Researcher: The target is a thiol-disulfide isomerase from Oceanospirillales: MRTMLLSLLLLLPSLAAAASDGPAYSHWYDPARDPVADYAAAAADAEKQDKLVLMILGGDWCSWCHRLDKFISSRPELNERLHEQFVVMKVNFSEDNENEAFIGQLPEFLGYPHFFIASADQEIIGAQNTGLLEEGEGYSLQAIEAFLSQWEDYSQKVAK

The starting binder is a nanobody, numbered sequentially along its chain: QVQLQESGGGLVQAGGSLRLSCAASGTNFSIHSYGWYRQAPGKEREFVATITSSGSTNYADSVKGRFTISRDNAKNTVYLQMNSLKPEDTAVYYCAVKIGIFPSTRYWGQGTQVTVSS

The two are predicted to dock like this:
């Protein structure tokens, strides 16, 4: 028989690595990266995975960006929901590199962090002022869950 | 499918007023900037006005003080109020939105005719 079983289980380690060890463009706000190239790569990955692109605009200087990253990464179920529907792309804004050529093409926004949602065809289809997701000195679980549900509902309506 | 539908054009005497509307669908209206453009017979399409998501506006010099762009996010509609119309304002007026970046993708309405008689 097949200890068949068993052979299946030994394959699983590969699944655990996806979200936290993902593409370089999703790790951190790197002033040396080219966001035009990263956006093309993220869109191609989103096409392959049948997902949307979540652009997170921020910088290493940005304390609220770090609080957001930690809030999500410290909650495995929330982190999993985010990465199941989005290819995440970090876009750097900093004194070292403001990325004006890329960021200047985005819709208007007030501050950092900020979310833009793009389709795999590289169209901007949504935005989220992350200040509206805050609660006290951190983030609201309910508000972030509502954001995730909004985009899960969008994906269901356009089911392709 | 992004769709922009202009309305409100027509024939008007010089010195008169018209209000154009642009109804948008198939896009997240509130996050984008919208613009009005016009094309007179035998001329290239030219910029008239833009309005950003925050309501900031910009106008071509030829229409400043006479035209006002506005938006109503609840109705997904952009407006162009045209006052003190002149025969040289005669053109097909187009609504437009830029949604795609790298590459830039802009969507246009079908246009509405404005004719200003002297």
């Amino acid at each position: 028989m097949r200890t068949m079983l068993l052979s299946l289980l030994l394959l699983l380690p590969s699944l655990a690595a996806a979200a936290s060890d993902g593409p370089a463009y999703s790790h951190w706000y790197d002033p040396a990266r080219d966001p035009v190239a990263d956006y093309a790569a993220a869109a191609a990955d989103a096409e392959k995975q049948d997902k949307l692109v979540l652009m997170i605009l921020g910088g290493d200087w940005c304390s609220w960006c770090h609080r957001l990253d930690k809030f999500i990464s410290s909650r495995p179920e929330l982190n999993e929901r985010l990465h199941e529907q989005f290819v995440v792309m970090k876009v750097n804004f900093s004194e070292d590199n403001e990325n004006e050529a890329f960021i200047g093409q985005l819709p208007e926004f007030l501050g950092y962090p900020h979310f833009f949602i793009a389709s795999a065809d590289q169209e901007i289809i949504g935005a989220q002022n992350t200040g509206l997701l805050e609660e006290g000195e951190g983030y609201s679980l309910q508000a972030i869950e509502a954001f995730l549900s909004q985009w899960e509902d969008y994906s269901q309506k356009v089911a392709k | 499918q992004v769709q922009l539908q202009e309305s409100g054009g027509g024939l008007v005497q010089a010195g008169g007023s018209l209000r154009l509307s642009c109804a948008a669908s198939g896009t997240n209206f509130s996050i984008h900037s919208y613009g009005w453009y016009r094309q007179a017979p035998g001329k290239e399409r030219e910029f008239v006005a833009t309005i950003t998501s925050s309501g900031s506006t910009n106008y071509a010099d030829s229409v400043k003080g006479r035209f006002t762009i506005s938006r109503d996010n609840a109705k997904n509609t952009v407006y162009l109020q045209m006052n003190s119309l002149k025969p040289e304002d005669t053109a097909v007026y187009y609504c437009a939105v830029k949604i795609g970046i790298f590459p830039s993708t802009r969507y246009w309405g079908q246009g509405t005719q404005v004719t200003v008689s002297s």

How does it sit?

Modeller: All structures and binding effects here are computed, not measured. CDR1 lies against the target's Ile124 and its Ile125–Ala127 strand, while CDR2 hydrogen-bonds to target Glu108. CDR3 runs along target Gln122–Ile124 and rests hydrophobic side chains on a largely helical patch including Val36, Tyr39 and Gln105.

Researcher: Binder Asn28 hydrogen-bonds to the target's Ile125 backbone, and binder Lys98 to target Gln105. Is the N28E, K98S variant predicted to bind more strongly?

Modeller: No, it appears to bind far more weakly, with no reliable pose. Glutamate may lack the donor needed, and serine may fall short of Gln105.

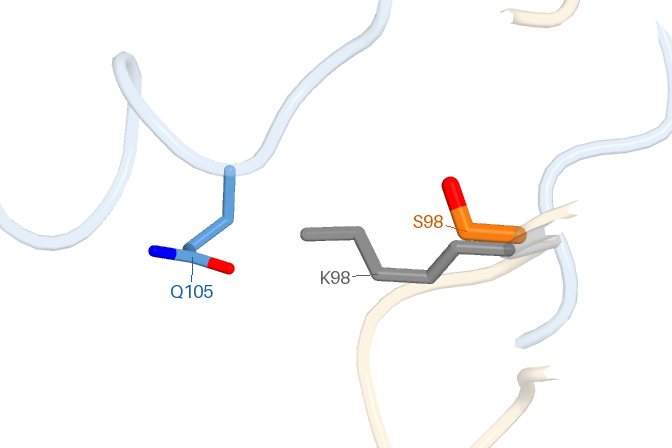
K98S near target Gln105, overlaid on the earlier pose, with the old side chain gray, the new orange and the target blue. In every panel, a dashed line is a polar contact in that particular model; the text follows the consensus of the predictions, so the two can differ.

Researcher: Binder Ser53 hydrogen-bonds to target Glu108, while binder Ile99 packs against target Glu123 and pairs backbones with Ile124. Are S53T and I99L likely to make it stickier?

Modeller: No, likely less sticky. Both positions keep their contacts. Binder Ile101 loses its hold on target Leu106, Gln122 and Ile124, but other packing appears, so the cause is unclear.

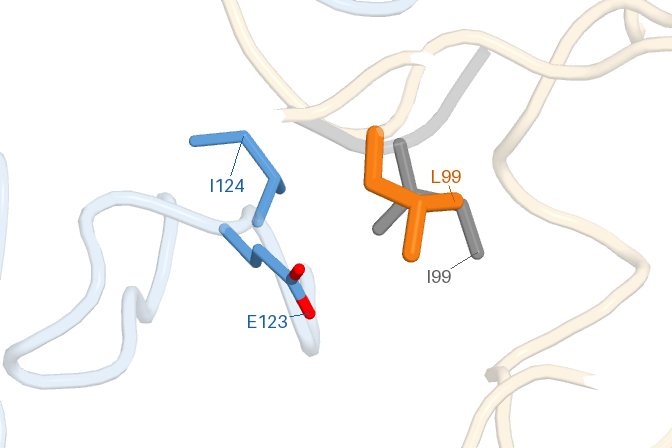
I99L with target Glu123 and Ile124.

Researcher: Binder Ser56 grazes target Glu108. Binder Phe102 packs against the target's Val36, Phe102 and Gln105, and its backbone bonds to Gln122. How do S56N and F102P affect the bound state?

Modeller: It is predicted to be greatly destabilised, and no dependable pose emerges. Proline removes an aromatic ring and a backbone NH, which may be responsible.

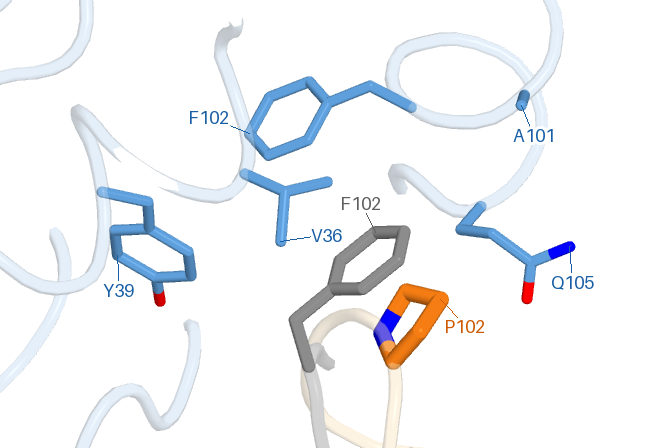
F102P with target Val36, Tyr39, Phe102 and Gln105.

Researcher: Binder Ile101 contacts the target's Tyr39, Phe102, Gln105, Leu106 and Ile124, and pairs backbones with Gln122. Is I101T, with F102S next door, predicted to bind more strongly?

Modeller: No, apparently far more weakly, without a settled pose. Small polar side chains probably cover this hydrophobic patch poorly.

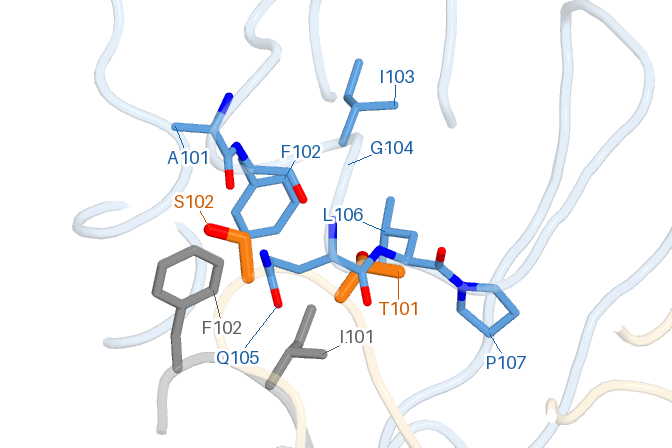
I101T and F102S near target Ala101–Pro107, overlaid on the earlier pose.

Researcher: Binder Ile31 lies against target Gly126 and Ala127, and binder Thr105 brushes target Glu123. Are I31L and T105N likely to make it stickier?

Modeller: Yes, likely stickier, and this becomes the best design so far. Leu31 reaches target Pro107, Ile124 and Gly126, perhaps because it branches farther from the backbone. Asn105 hydrogen-bonds to the target's Gln122 backbone. Binder Phe102 shifts onto target Tyr39 and Gln122, while binder Ile101 gives up Gln122 and Ile124. Either substitution could explain the gain.

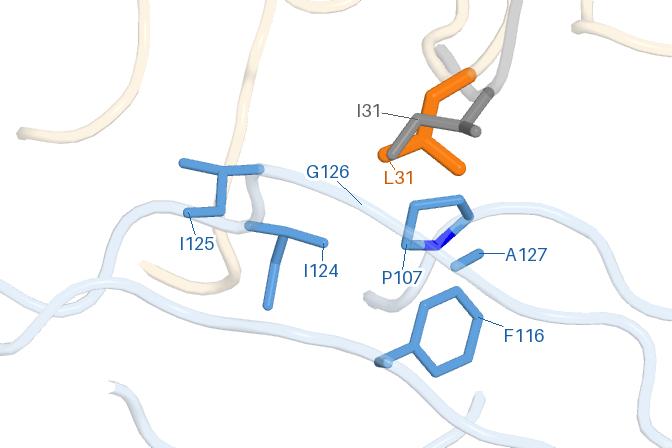
I31L with target Pro107, Phe116 and Ile124–Ala127.

Researcher: With Leu31 in that niche and Ile99 still along target Glu123 and Ile124, what do L31V and I99Y do to the bound state?

Modeller: The prediction is severe destabilisation, with no trustworthy pose. Valine may be too short for the niche, or tyrosine may crowd the backbone pairing.

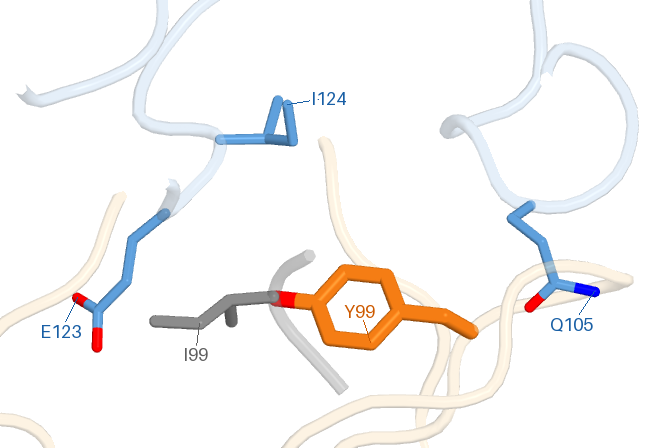
I99Y near target Gln105, Glu123 and Ile124, overlaid on the earlier pose.

Researcher: Binder Phe102 now rests on target Tyr39 and Gln122, and Asn105 bonds to the Gln122 backbone. Is the F102N, N105S variant predicted to bind more strongly?

Modeller: No, it appears much weaker. Asn102 only skims target Gln122, and Ser105 only skims Glu123. Binder Lys98 also loses target Gln105, and binder Ile101 loses Leu106. The smaller side chains seem to loosen CDR3 as a whole.

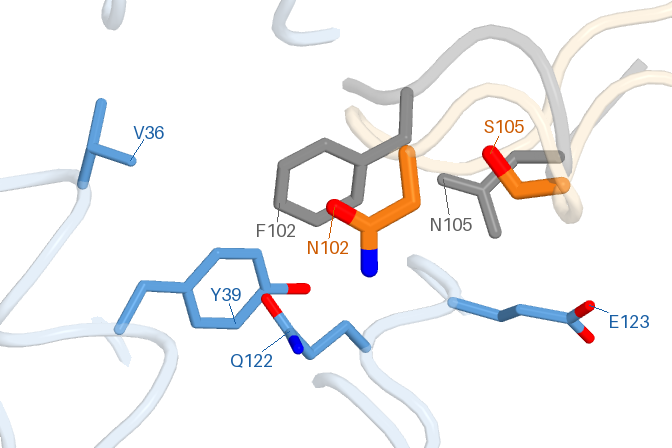
F102N and N105S with target Val36, Tyr39, Gln122 and Glu123.

Researcher: Are L31P and S53H likely to make it stickier, replacing the leucine against target Pro107 and the serine bonded to target Glu108?

Modeller: No, likely far less sticky, and the pose is uncertain. Proline could distort CDR1, or histidine's ring could fit badly beside Glu108.

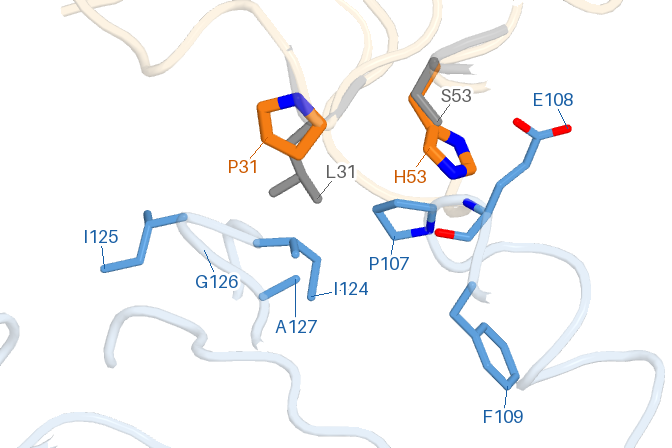
L31P and S53H near target Pro107–Phe109 and Ile124–Ala127, overlaid on the earlier pose.

Researcher: Binder His32 bonds to the target's Ile124 backbone and, like Leu31, packs against that residue. How would you characterise L31I with H32Y?

Modeller: The modelled bound state is strongly destabilised, with no credible pose. The starting design accommodates Ile31, so suspicion falls on tyrosine, which may be unable to reproduce histidine's hydrogen bond.

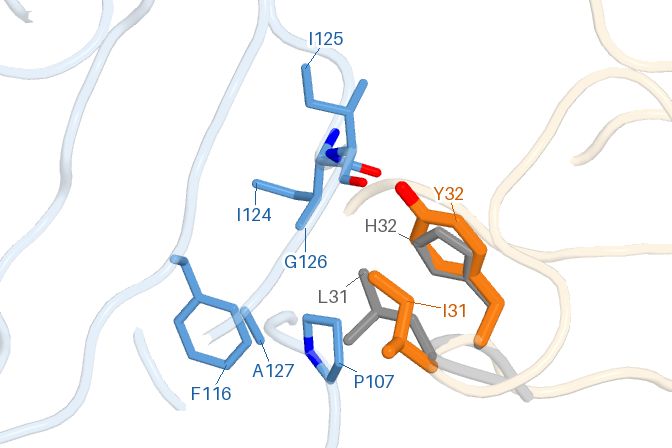
L31I and H32Y near target Pro107, Phe116 and Ile124–Ala127, overlaid on the earlier pose.

Researcher: Ser53 still bonds to target Glu108, and Ile99 lies against target Glu123. Is the S53N, I99R variant predicted to bind more strongly?

Modeller: Yes, it appears stronger and is now the best design so far. Arg99 keeps the packing and backbone pairing and adds a salt bridge to Glu123, plausibly because its long stem ends in a positive charge. Asn53 packs against Glu108 and bonds to its backbone, so it may share the credit. Binder Leu31 also gains target Ile125, and Asn105 bonds to Glu123.

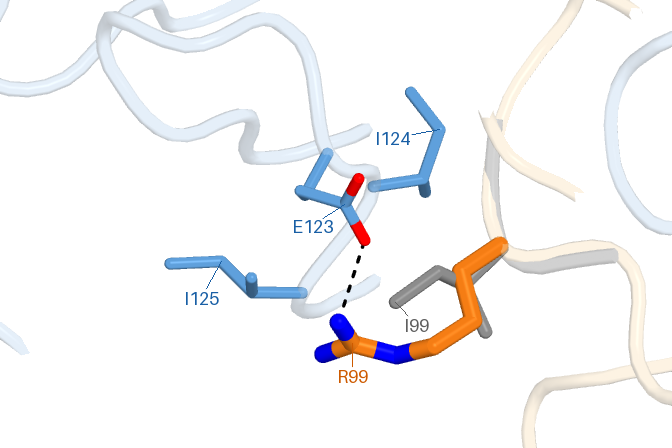
I99R with target Glu123, Ile124 and Ile125.

Researcher: Binder Gly100 lightly touches target Gln105, Gln122 and Ile124, while Ile101 covers the patch around target Tyr39 and Leu106. Are G100L and I101Q likely to make it stickier?

Modeller: No, likely much less sticky, with no convincing pose. There may be no room for a side chain at position 100, and glutamine may be too polar for the patch.

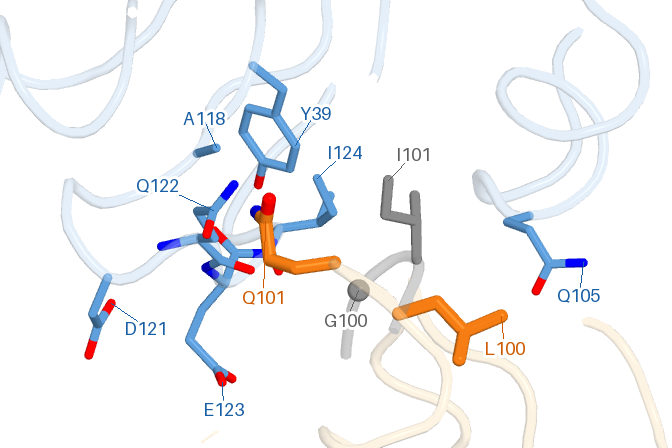
G100L and I101Q near target Tyr39, Gln105 and Asp121–Ile124, overlaid on the earlier pose.

Researcher: What happens to the bound state with R99F and I101R, given Arg99's salt bridge and Ile101's hydrophobic packing?

Modeller: It is predicted to be heavily destabilised, and the pose is unresolved. Phenylalanine cannot form the bridge to target Glu123, and arginine probably brings charge onto a surface ill-suited to it.

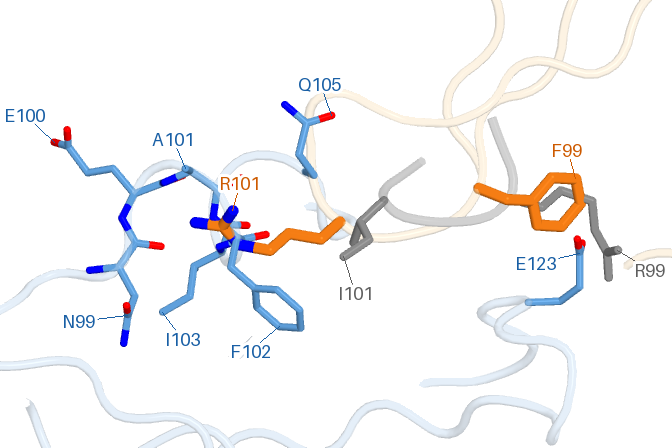
R99F and I101R near target Phe102, Gln105 and Glu123, overlaid on the earlier pose.

Researcher: Binder Ser54 bonds to target Glu108 through both backbone and side chain, while Ser56 hardly reaches it. Is the S54G, S56T variant predicted to bind more strongly?

Modeller: No, it appears comparable and is not carried forward. Gly54 keeps the backbone bond and Thr56 stays peripheral, suggesting that Ser54's hydroxyl contributes little.

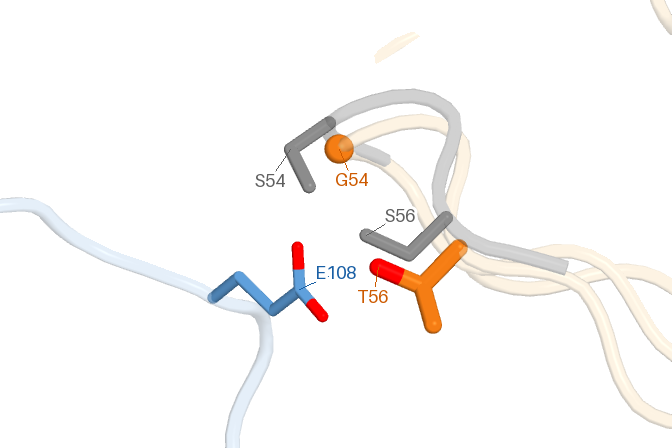
S54G and S56T with target Glu108.

Researcher: Leu31 contacts target Pro107 and Ile124–Gly126, and Asn105 bonds to target Gln122 and Glu123. Are L31F and N105R likely to make it stickier?

Modeller: No, likely far less sticky. Phe31 newly reaches target Phe116 and Ala127, while Arg105 forms a salt bridge with Glu123 and bonds to the Asp121 backbone. However, binder His32 loses target Ile124 entirely, and binder Phe102 leaves Tyr39. The added bulk may displace neighbours that matter more.

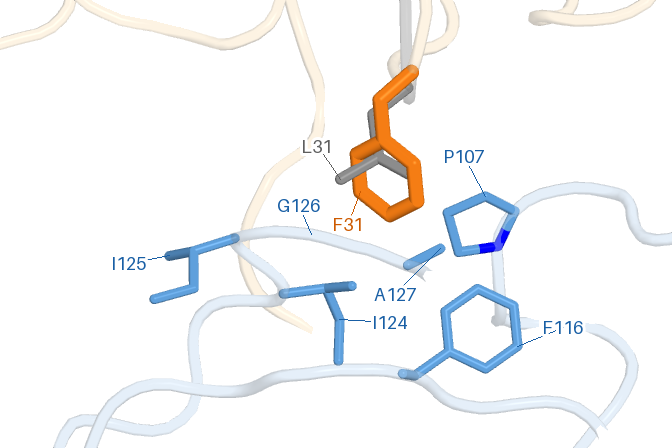
L31F with target Pro107, Phe116 and Ile124–Ala127.

Researcher: Binder Thr52 bonds to and packs against target Glu108, and Ile101 remains on its hydrophobic patch. How do T52R and I101T affect the bound state?

Modeller: Major destabilisation is predicted, with no reliable pose. Arginine may not fit despite its complementary charge, and threonine again makes position 101 smaller and more polar.

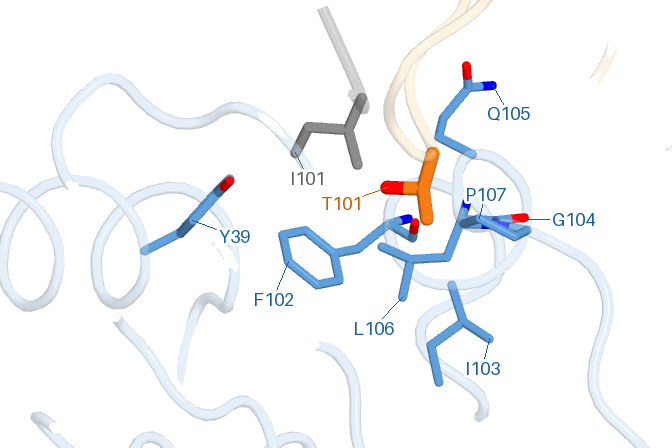
I101T near target Tyr39 and Phe102–Pro107, overlaid on the earlier pose.

Researcher: Ser54 still bonds to target Glu108, with Ser56 at its fringe. Is the S54M, S56R variant predicted to bind more strongly?

Modeller: Yes, it appears stronger and becomes the best design so far. Met54 trades hydrogen bonds for packing along target Glu108, Phe109 and Leu110, and Arg56 forms a salt bridge with Glu108. Both probably reach surface that serine cannot.

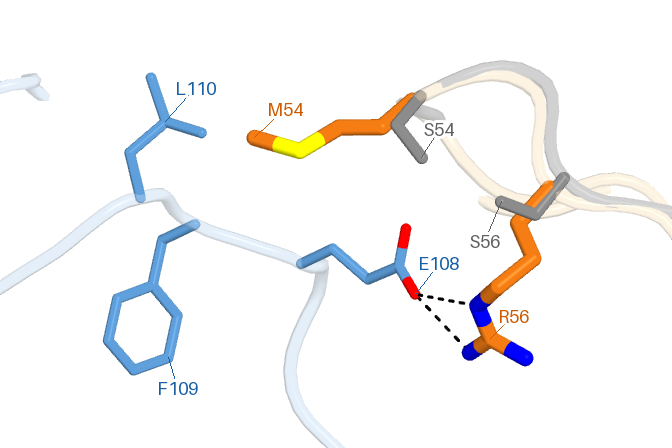
S54M and S56R with target Glu108, Phe109 and Leu110.

Researcher: Which design is best overall?

Modeller: That one, carrying I31L, S53N, S54M, S56R, I99R and T105N. It has a confidently modelled interface and is predicted to bind far more strongly than the starting design: QVQLQESGGGLVQAGGSLRLSCAASGTNFSLHSYGWYRQAPGKEREFVATITNMGRTNYADSVKGRFTISRDNAKNTVYLQMNSLKPEDTAVYYCAVKRGIFPSNRYWGQGTQVTVSS

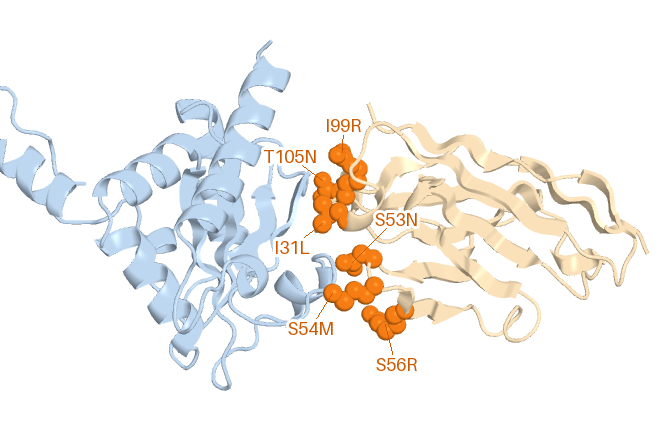
The final complex, with the target pale blue, the binder pale orange and the substituted side chains as orange spheres.

Researcher: What does this target want from a binder?

Modeller: Substitutions come in pairs, so individual roles are inferred. The predictions favor hydrophobic Ile101 and Phe102 on the patch around target Tyr39, Leu31 against target Pro107, and His32 bonded to the target's Ile124 backbone. They favor Arg56 and Arg99 opposite target Glu108 and Glu123, with Thr52, Asn53 and Met54 along the Glu108 loop, Lys98 at target Gln105, and Asn105 at target Gln122.

They disfavor polar replacements at binder positions 101 and 102, proline at 31 or 102, and probably extra bulk at 31, 32, 52 or 100. A new salt bridge is unlikely to help if neighbouring contacts are lost to make it.